A protein surface built mostly from loops poses a mixed chemical problem. Greasy side chains lie beside charges and exposed backbone, and a binder that covers the first must also make up for any water it strips from the others. The site here is such a surface, on an MBL fold metallo-hydrolase from Flavobacterium.

Target sequence: MQLKIDRLINPYKESNTYLLSIDDKSVVMIDLGNYPTDLLIQYLKKNNKQLVAVFLTHEHSDHCSGINELATFHDFDLYCSEACAINIENEKQNLSCYIQDIKPFKILQKKRKVYDGELIQLGDFTFEIMITPGHSPGGISIFVKNFVFTGDTILEKGKPYLAFPHSNKSDYLNSITKLLNRIQNETILPGHGDDFQMTDSIRKKLKLTPEH

Starting minibinder, 73 residues: MDEEIEEVLEDLRNIDPDDKDMRALLFVKLVELIRERGADKEEVKPIRRELRKIIKDRGWEEVDLKELGLDID

Structure prediction before any mutation:
Amino acid sequence: MQLKIDRLINPYKESNTYLLSIDDKSVVMIDLGNYPTDLLIQYLKKNNKQLVAVFLTHEHSDHCSGINELATFHDFDLYCSEACAINIENEKQNLSCYIQDIKPFKILQKKRKVYDGELIQLGDFTFEIMITPGHSPGGISIFVKNFVFTGDTILEKGKPYLAFPHSNKSDYLNSITKLLNRIQNETILPGHGDDFQMTDSIRKKLKLTPEH
Amino acid sequence: MDEEIEEVLEDLRNIDPDDKDMRALLFVKLVELIRERGADKEEVKPIRRELRKIIKDRGWEEVDLKELGLDID
């Protein structure tokens, strides 16, 4: 079965929200920034879709700020790493207390913690989890079919920002090594920007980010 | 000067001067790095000097280094 993926662009920092149709009625979401909740609900309703799960690629505000409002309208399982689960409860760790355009928030709902190498069956699809910290402590990458959702660990252009609070360069370099060894022909669905392929040029640039 | 500190200073030189959210996050990271390195007064002086230059060059006169914890005096 082919996986249908829709991309919504959050107004703040143009972060990506992905909607994955896992069967004829059910949708899994990956990340949710400040996309208007009423428009998101309209989108799900128009397409006759029920939201069953949300994965967070990481804990930064532009990728999770919409969760609390959405949760007042829908029940869903919230999947994230252990570090992300802790950090979304803290305004300094999710960075919301430092930014102007998003009201500081804490996400206190129940979380389903994911682990490195975990395989999660949702509908007709298997979600393979890789723990990939560095850009933030709570980063994950999600493999499903011929796609990989990398959050902000791999972007097509520029370096991921390792200049944000709580970032760790050593963790980032380890995570890039894991991803480069695992990614073959998958289409990369990043936390910002359009989908892309892992070219030899991109592999070279990622390998040339040493720093010990 | 510490390579990661220099990288944050370079980012401050190059971000959109009106992106106050990115600016705030870079300042927090700068303070984080200074504390992790255990930088003393002599090590912080050139960082503060560079930061004052950046603030002036980018028109960020509203920034108060005391509020950022970068005023050692």
């Amino acid at each position: 079965m082919q996986l249908k993926i829709d991309r919504l662009i959050n107004p703040y920092k143009e972060s990506n929200t992905y909607l994955l149709s896992i069967d004829d009625k059910s949708v899994v979401m990956i990340d949710l920034g400040n996309y208007p909740t009423d428009l998101l609900i309209q989108y799900l309703k128009k397409n006759n879709k029920q939201l069953v799960a949300v994965f967070l690629t990481h804990e930064h505000s532009d990728h999770c700020s919409g969760i609390n409002e959405l949760a007042t309208f829908h029940d869903f399982d919230l999947y994230c790493s252990e570090a992300c689960a802790i950090n979304i409860e803290n305004e300094k760790q999710n960075l919301s207390c430092y930014i102007q355009d998003i009201k500081p928030f804490k996400i206190l709902q129940k979380k389903r913690k994911v682990y490195d190498g975990e395989l999660i069956q949702l509908g007709d699809f298997t979600f393979e989890i890789m723990i990939t910290p560095g850009h933030s402590p709570g980063g994950i990458s999600i493999f499903v079919k011929n796609f990989v959702f990398t959050g902000d660990t791999i972007l097509e252009k520029g370096k991921p920002y390792l200049a944000f609070p709580h970032s760790n360069k050593s963790d980032y370099l380890n995570s890039i090594t894991k991803l480069l060894n695992r990614i073959q022909n998958e289409t990369i669905l990043p936390g910002h920007g359009d989908d892309f392929q892992m070219t030899d040029s991109i592999r070279k640039k990622l390998k040339l980010t040493p720093e010990h | 000067m510490d390579e990661e500190i220099e990288e944050v200073l370079e980012d401050l030189r190059n971000i959109d001067p009106d992106d106050k959210d990115m600016r705030a996050l870079l300042f927090v990271k700068l303070v984080e790095l200074i504390r992790e390195r255990g930088a003393d007064k002599e090590e912080v002086k050139p960082i503060r000097r560079e930061l004052r230059k950046i603030i002036k060059d980018r028109g960020w006169e509203e920034v108060d280094l005391k509020e950022l914890g970068l005023d050692i005096d």

Nothing here has been measured; every structure and outcome is a prediction. Each variant is made from the best design so far, called the template.

## Variant 1: D19Y/E32R

The D19Y/E32R variant is predicted to bind far more weakly than the template. The binder's loop residue Asp19 normally forms a salt bridge with target Lys13, while Glu32, on helix 2, touches target Pro165 and hydrogen-bonds to the His166 backbone. With both acids replaced, no reliable pose emerges, and neither mutation can be singled out.

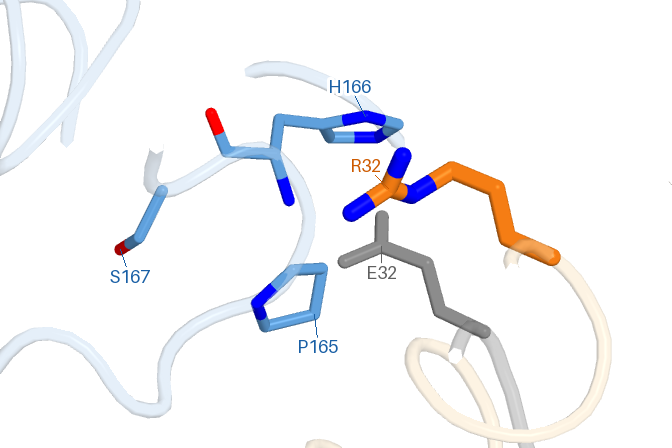
E32R, with the old side chain in gray, the new one in orange, and target Pro165, His166 and Ser167 in blue. Each close-up shows one of several predicted models, with close polar atoms joined by dashes; a bond that most other predictions lack is treated as absent in the text.

## Variant 2: K20T/D21M

Predicted binding by K20T/D21M trails that of the template. Position 20, on helix 2, only grazes target Gln100 as either residue. Its neighbor Asp21 hydrogen-bonds to target Tyr12 and the Gln100 backbone, whereas methionine merely rests against target Lys13 and Ile99. The binder's Asp19 salt bridge also disappears, so lost polar contacts are a plausible cause.

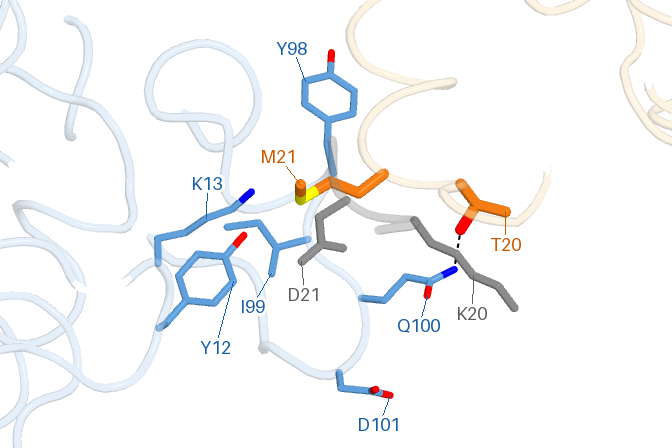
K20T/D21M beside target Tyr12, Lys13, Ile99 and Gln100.

## Variant 3: K20R

On this prediction, K20R makes binding about the same. Arginine keeps the positive charge and, like lysine, hardly reaches target Gln100. The template stays as it is.

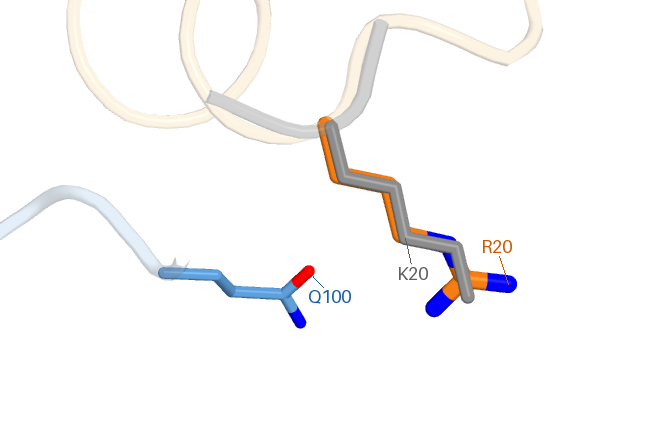
K20R and target Gln100.

## Variant 4: D11P/E32Q

Set against the template, D11P/E32Q is computed to be roughly equivalent. On helix 1, proline turns a glancing contact with target Tyr161 into packing. Glutamine keeps the contacts of binder Glu32 and adds a hydrogen bond to the target's His166 side chain, suggesting that position 32 can manage without a charge. Neither mutation is carried forward.

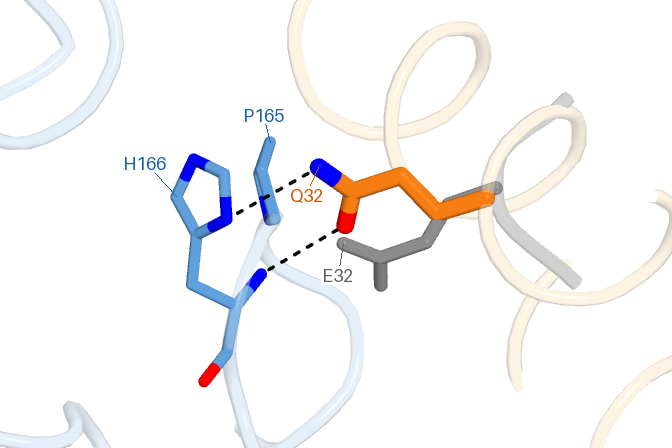
E32Q next to target Pro165 and His166.

## Variant 5: E7D/D21L

If E7D/D21L goes ahead, the template is expected to remain much the better binder. Shortening Glu7, on helix 1, trades a salt bridge with target Lys169 for contacts with target His212. The binder's Leu21 lies against target Tyr98 and Ile99 but cannot supply aspartate's hydrogen bonds. Binder Asp19 also loses its salt bridge, and Leu25 some of its packing.

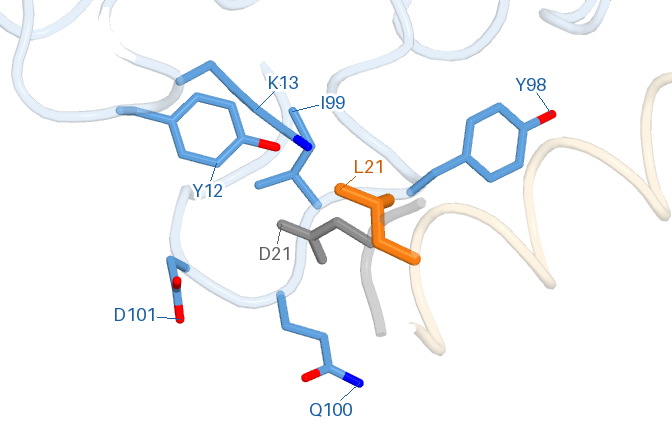
D21L among target Tyr12, Tyr98, Ile99 and Gln100.

## Variant 6: K29W

In the K29W variant, predicted recognition of the target is far poorer than in the template. Lys29 reaches from helix 2 across target Ala163, Phe164 and Pro165 to hydrogen-bond with Ser167. The tryptophan variant cannot be placed with confidence, perhaps because a broad, rigid ring cannot follow that path.

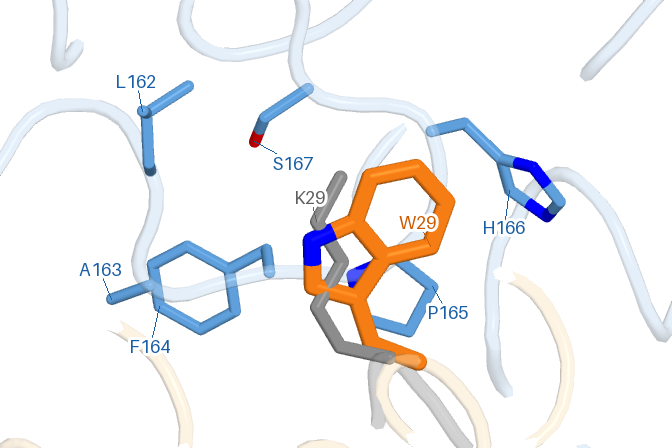
K29W against the target loop from Leu162 to Ser167.

## Variant 7: E7Y/K29R

The E7Y/K29R variant is predicted to bind more strongly than the template. Binder Tyr7 gives up the salt bridge to target Lys169, but packs against target Glu211 and His212 and hydrogen-bonds to the Glu211 backbone. Binder Arg29 preserves lysine's packing while bonding to the backbone of both Leu162 and Ser167 on the target, a job suited to its several hydrogen-bond donors. Either mutation could account for the gain, and both enter the template.

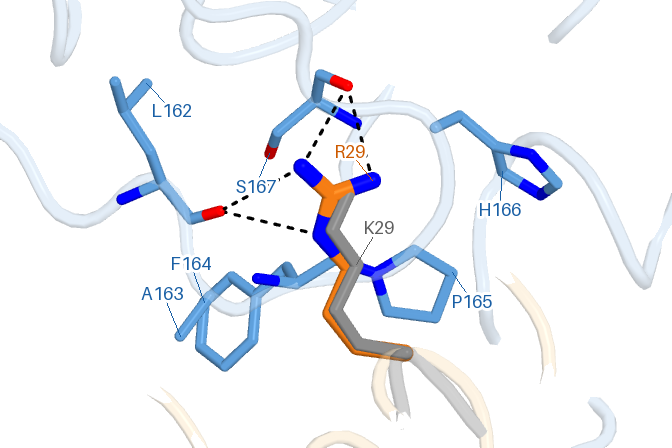
K29R with target Leu162, Ala163, Phe164, Pro165 and Ser167.

## Variant 8: D21Y/R29V

Modelled binding by D21Y/R29V falls far behind that of the template. The mutations remove two polar anchors from helix 2: Asp21, bonded to target Tyr12 and the Gln100 and Asp101 backbone, and Arg29, bonded to target Leu162 and Ser167. No trustworthy pose remains to show what the replacements do.

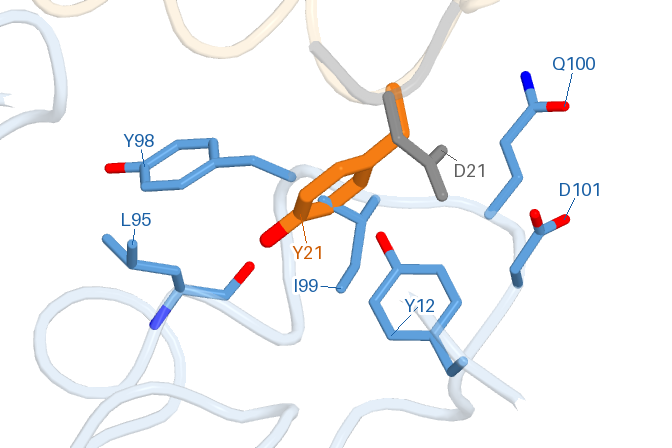
D21Y, with the variant laid onto the earlier design's pose, near target Tyr12, Ile99, Gln100 and Asp101.

## Variant 9: L26F/L30I

According to the model, L26F/L30I makes binding stronger. Both positions are on helix 2. Leu26 contacts target Tyr161 and Ala163, while phenylalanine meets Ala163 and Phe164, giving it an aromatic partner. Position 30 has no lasting target contact before or after, so Phe26 is the likelier contributor, though it is not tested alone. The pair is kept, despite a lost hydrogen bond from binder Asp11 to target Tyr161.

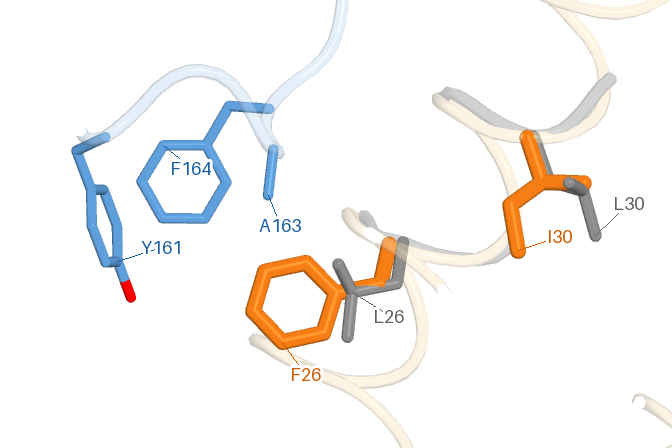
L26F/L30I with target Tyr161, Ala163 and Phe164.

## Variant 10: L25E

Compared with the template, L25E is computed to be far worse. Leu25, on helix 2, nestles among target Leu95, Tyr98, Ile99, Phe164 and Pro165. Glutamate yields no dependable pose, probably because burying a charge among these hydrophobic groups is too costly.

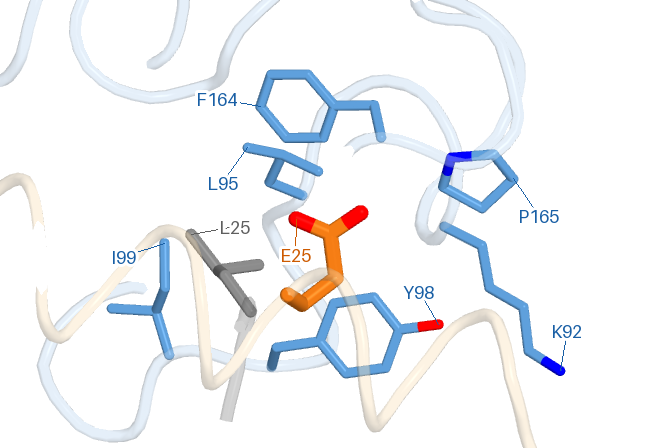
L25E amid target Leu95, Tyr98, Ile99, Phe164 and Pro165.

## Variant 11: E32A

If E32A is made, the template is predicted to be the better binder by a wide margin. Binder Glu32 now touches target Pro165 and hydrogen-bonds to both the backbone and side chain of His166. Alanine keeps none of this, and binder Arg29 also loses its bond to target Leu162. Given that glutamine is tolerated in variant 4, reach and hydrogen bonding seem to matter more than charge.

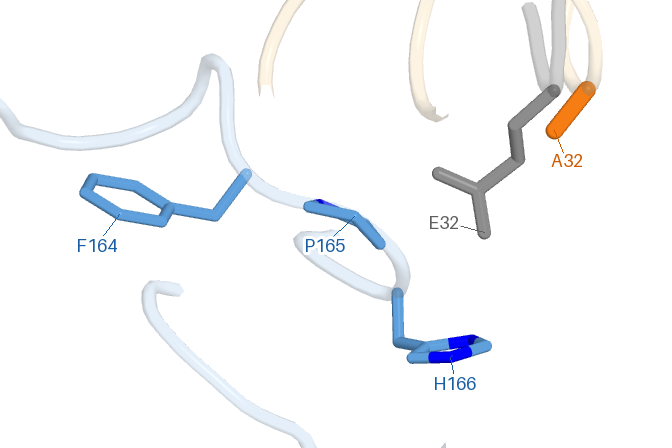
E32A beside target Phe164, Pro165 and His166.

## Variant 12: D11E

In the D11E variant, modelled recognition of the target improves on the template. Binder Asp11 has a salt bridge to target Lys159; glutamate, one methylene longer, instead packs against target Pro160 and Ala163. Binder Tyr7 and Phe26 also gain contact with Pro160, and Tyr7 hydrogen-bonds to the target's Tyr161 backbone. The benefit may come from helix 1 settling more closely onto this loop. D11E joins the template.

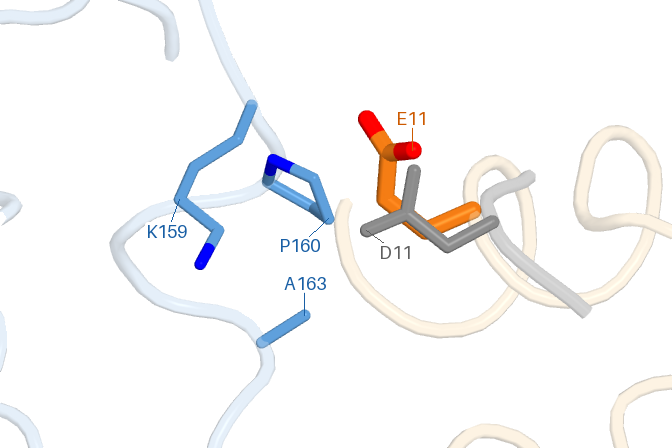
D11E with target Lys159, Pro160 and Ala163.

## Variant 13: E11I

The E11I variant is expected to bind much more weakly than the template. Isoleucine only brushes target Ala163, and binder Tyr7 loses its hold on target Pro160 and Tyr161. Hydrophobicity alone appears insufficient here, and a shorter, branched side chain may lack glutamate's reach.

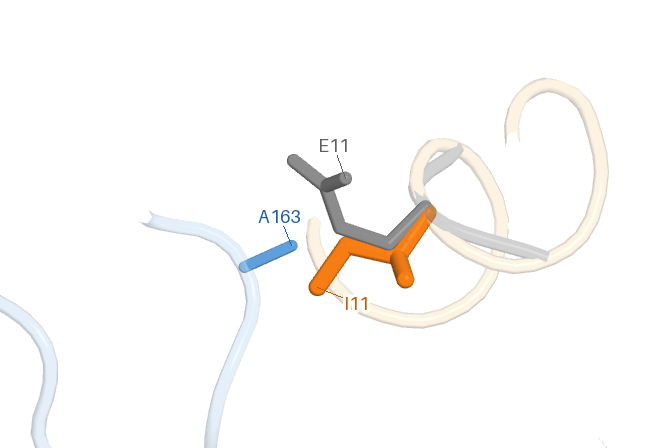
E11I near target Ala163, with the old binder laid onto the new pose.

## Variant 14: D21M

Predicted binding by D21M lags far behind that of the template. Methionine retains contact with target Ile99 but forfeits the hydrogen bonds to target Tyr12, Gln100 and Asp101. Further away, binder Tyr7 and Glu11 lose contact with target Pro160. This single mutation suggests that aspartate's hydrogen bonds outweigh any repulsion from the target's nearby Asp101.

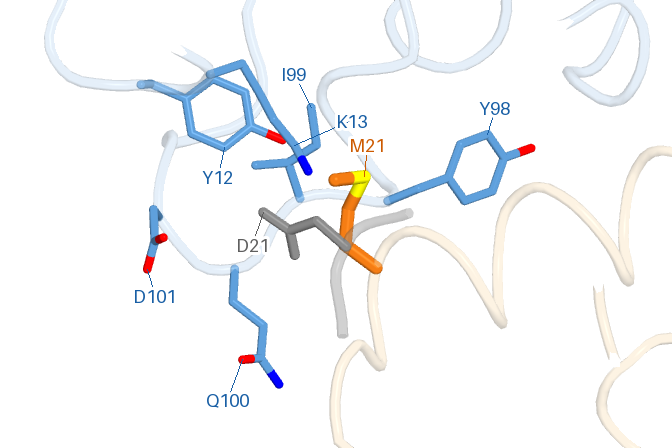
D21M among target Tyr12, Ile99, Gln100 and Asp101.

## Variant 15: Y7E/D21P

On this prediction, Y7E/D21P makes binding far weaker. Binder Tyr7 lies against target Pro160, Leu162, Ala163 and Pro210, whereas glutamate just skims target Lys159. Proline at binder position 21 touches target Tyr98 and Gln100 without replacing aspartate's hydrogen bonds. Both helices lose contacts, so the cost cannot be assigned to one mutation.

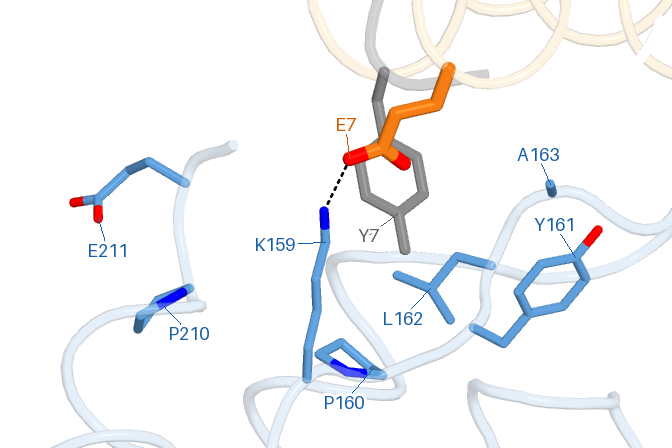
Y7E with target Lys159, Pro160, Leu162, Ala163 and Pro210.

## Variant 16: F26L/V28A

Against the template, F26L/V28A is computed to be worse. Leucine at binder position 26 gives up target Pro160 and Phe164 in exchange for Tyr161. Also on helix 2, Val28 spans target Tyr98 and Pro165, while alanine reaches only Tyr98. Thinner hydrophobic packing at either position could explain the decline.

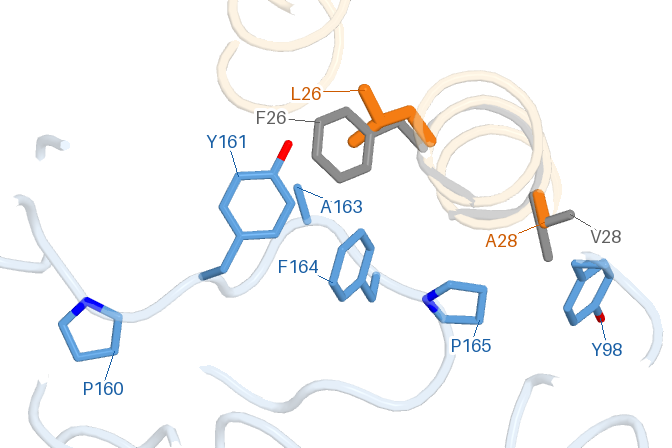
F26L/V28A with target Tyr98, Pro160, Tyr161, Phe164 and Pro165.

## What this target wants

The best design is variant 12, which carries E7Y/D11E/L26F/K29R/L30I. It is predicted to bind far better than the starting design, and its interface is modelled with confidence.

Final sequence: MDEEIEYVLEELRNIDPDDKDMRALFFVRIVELIRERGADKEEVKPIRRELRKIIKDRGWEEVDLKELGLDID

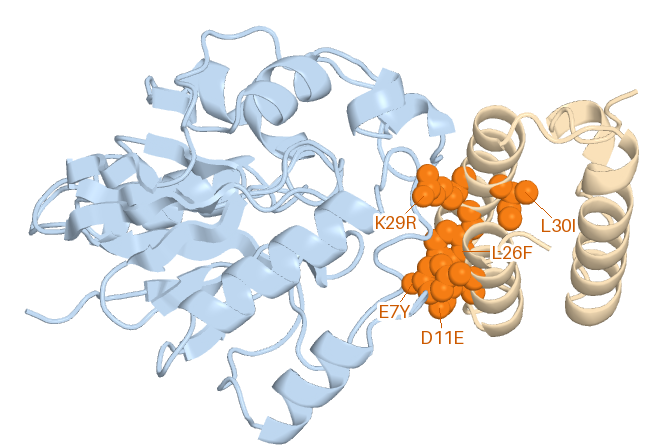
The final complex, with the target in pale blue, the binder in pale orange, and side chains that differ from the start as orange spheres.

The predictions favor a hydrophobic center on the binder's helix 2. Leu25 fills the target patch around Tyr98, Ile99 and Phe164, with Phe26 and Val28 extending the packing. Around this center they favor polar side chains that can hydrogen-bond to the target's loop backbone: aspartate at 21, a long donor such as arginine at 29, and glutamate or possibly glutamine at 32. On helix 1, the preferred pair is Tyr7 and Glu11, both lying against target Pro160 and Ala163. Binder Asp19 retains its salt bridge to target Lys13, while binder position 20 accepts either lysine or arginine.

The predictions argue against a negative charge at 25, tryptophan at 29, alanine at 32 and isoleucine at 11. Every variant that replaces binder Asp21 also fares worse, which suggests checking what a residue's hydrogen bonds provide before removing it over a nearby like charge.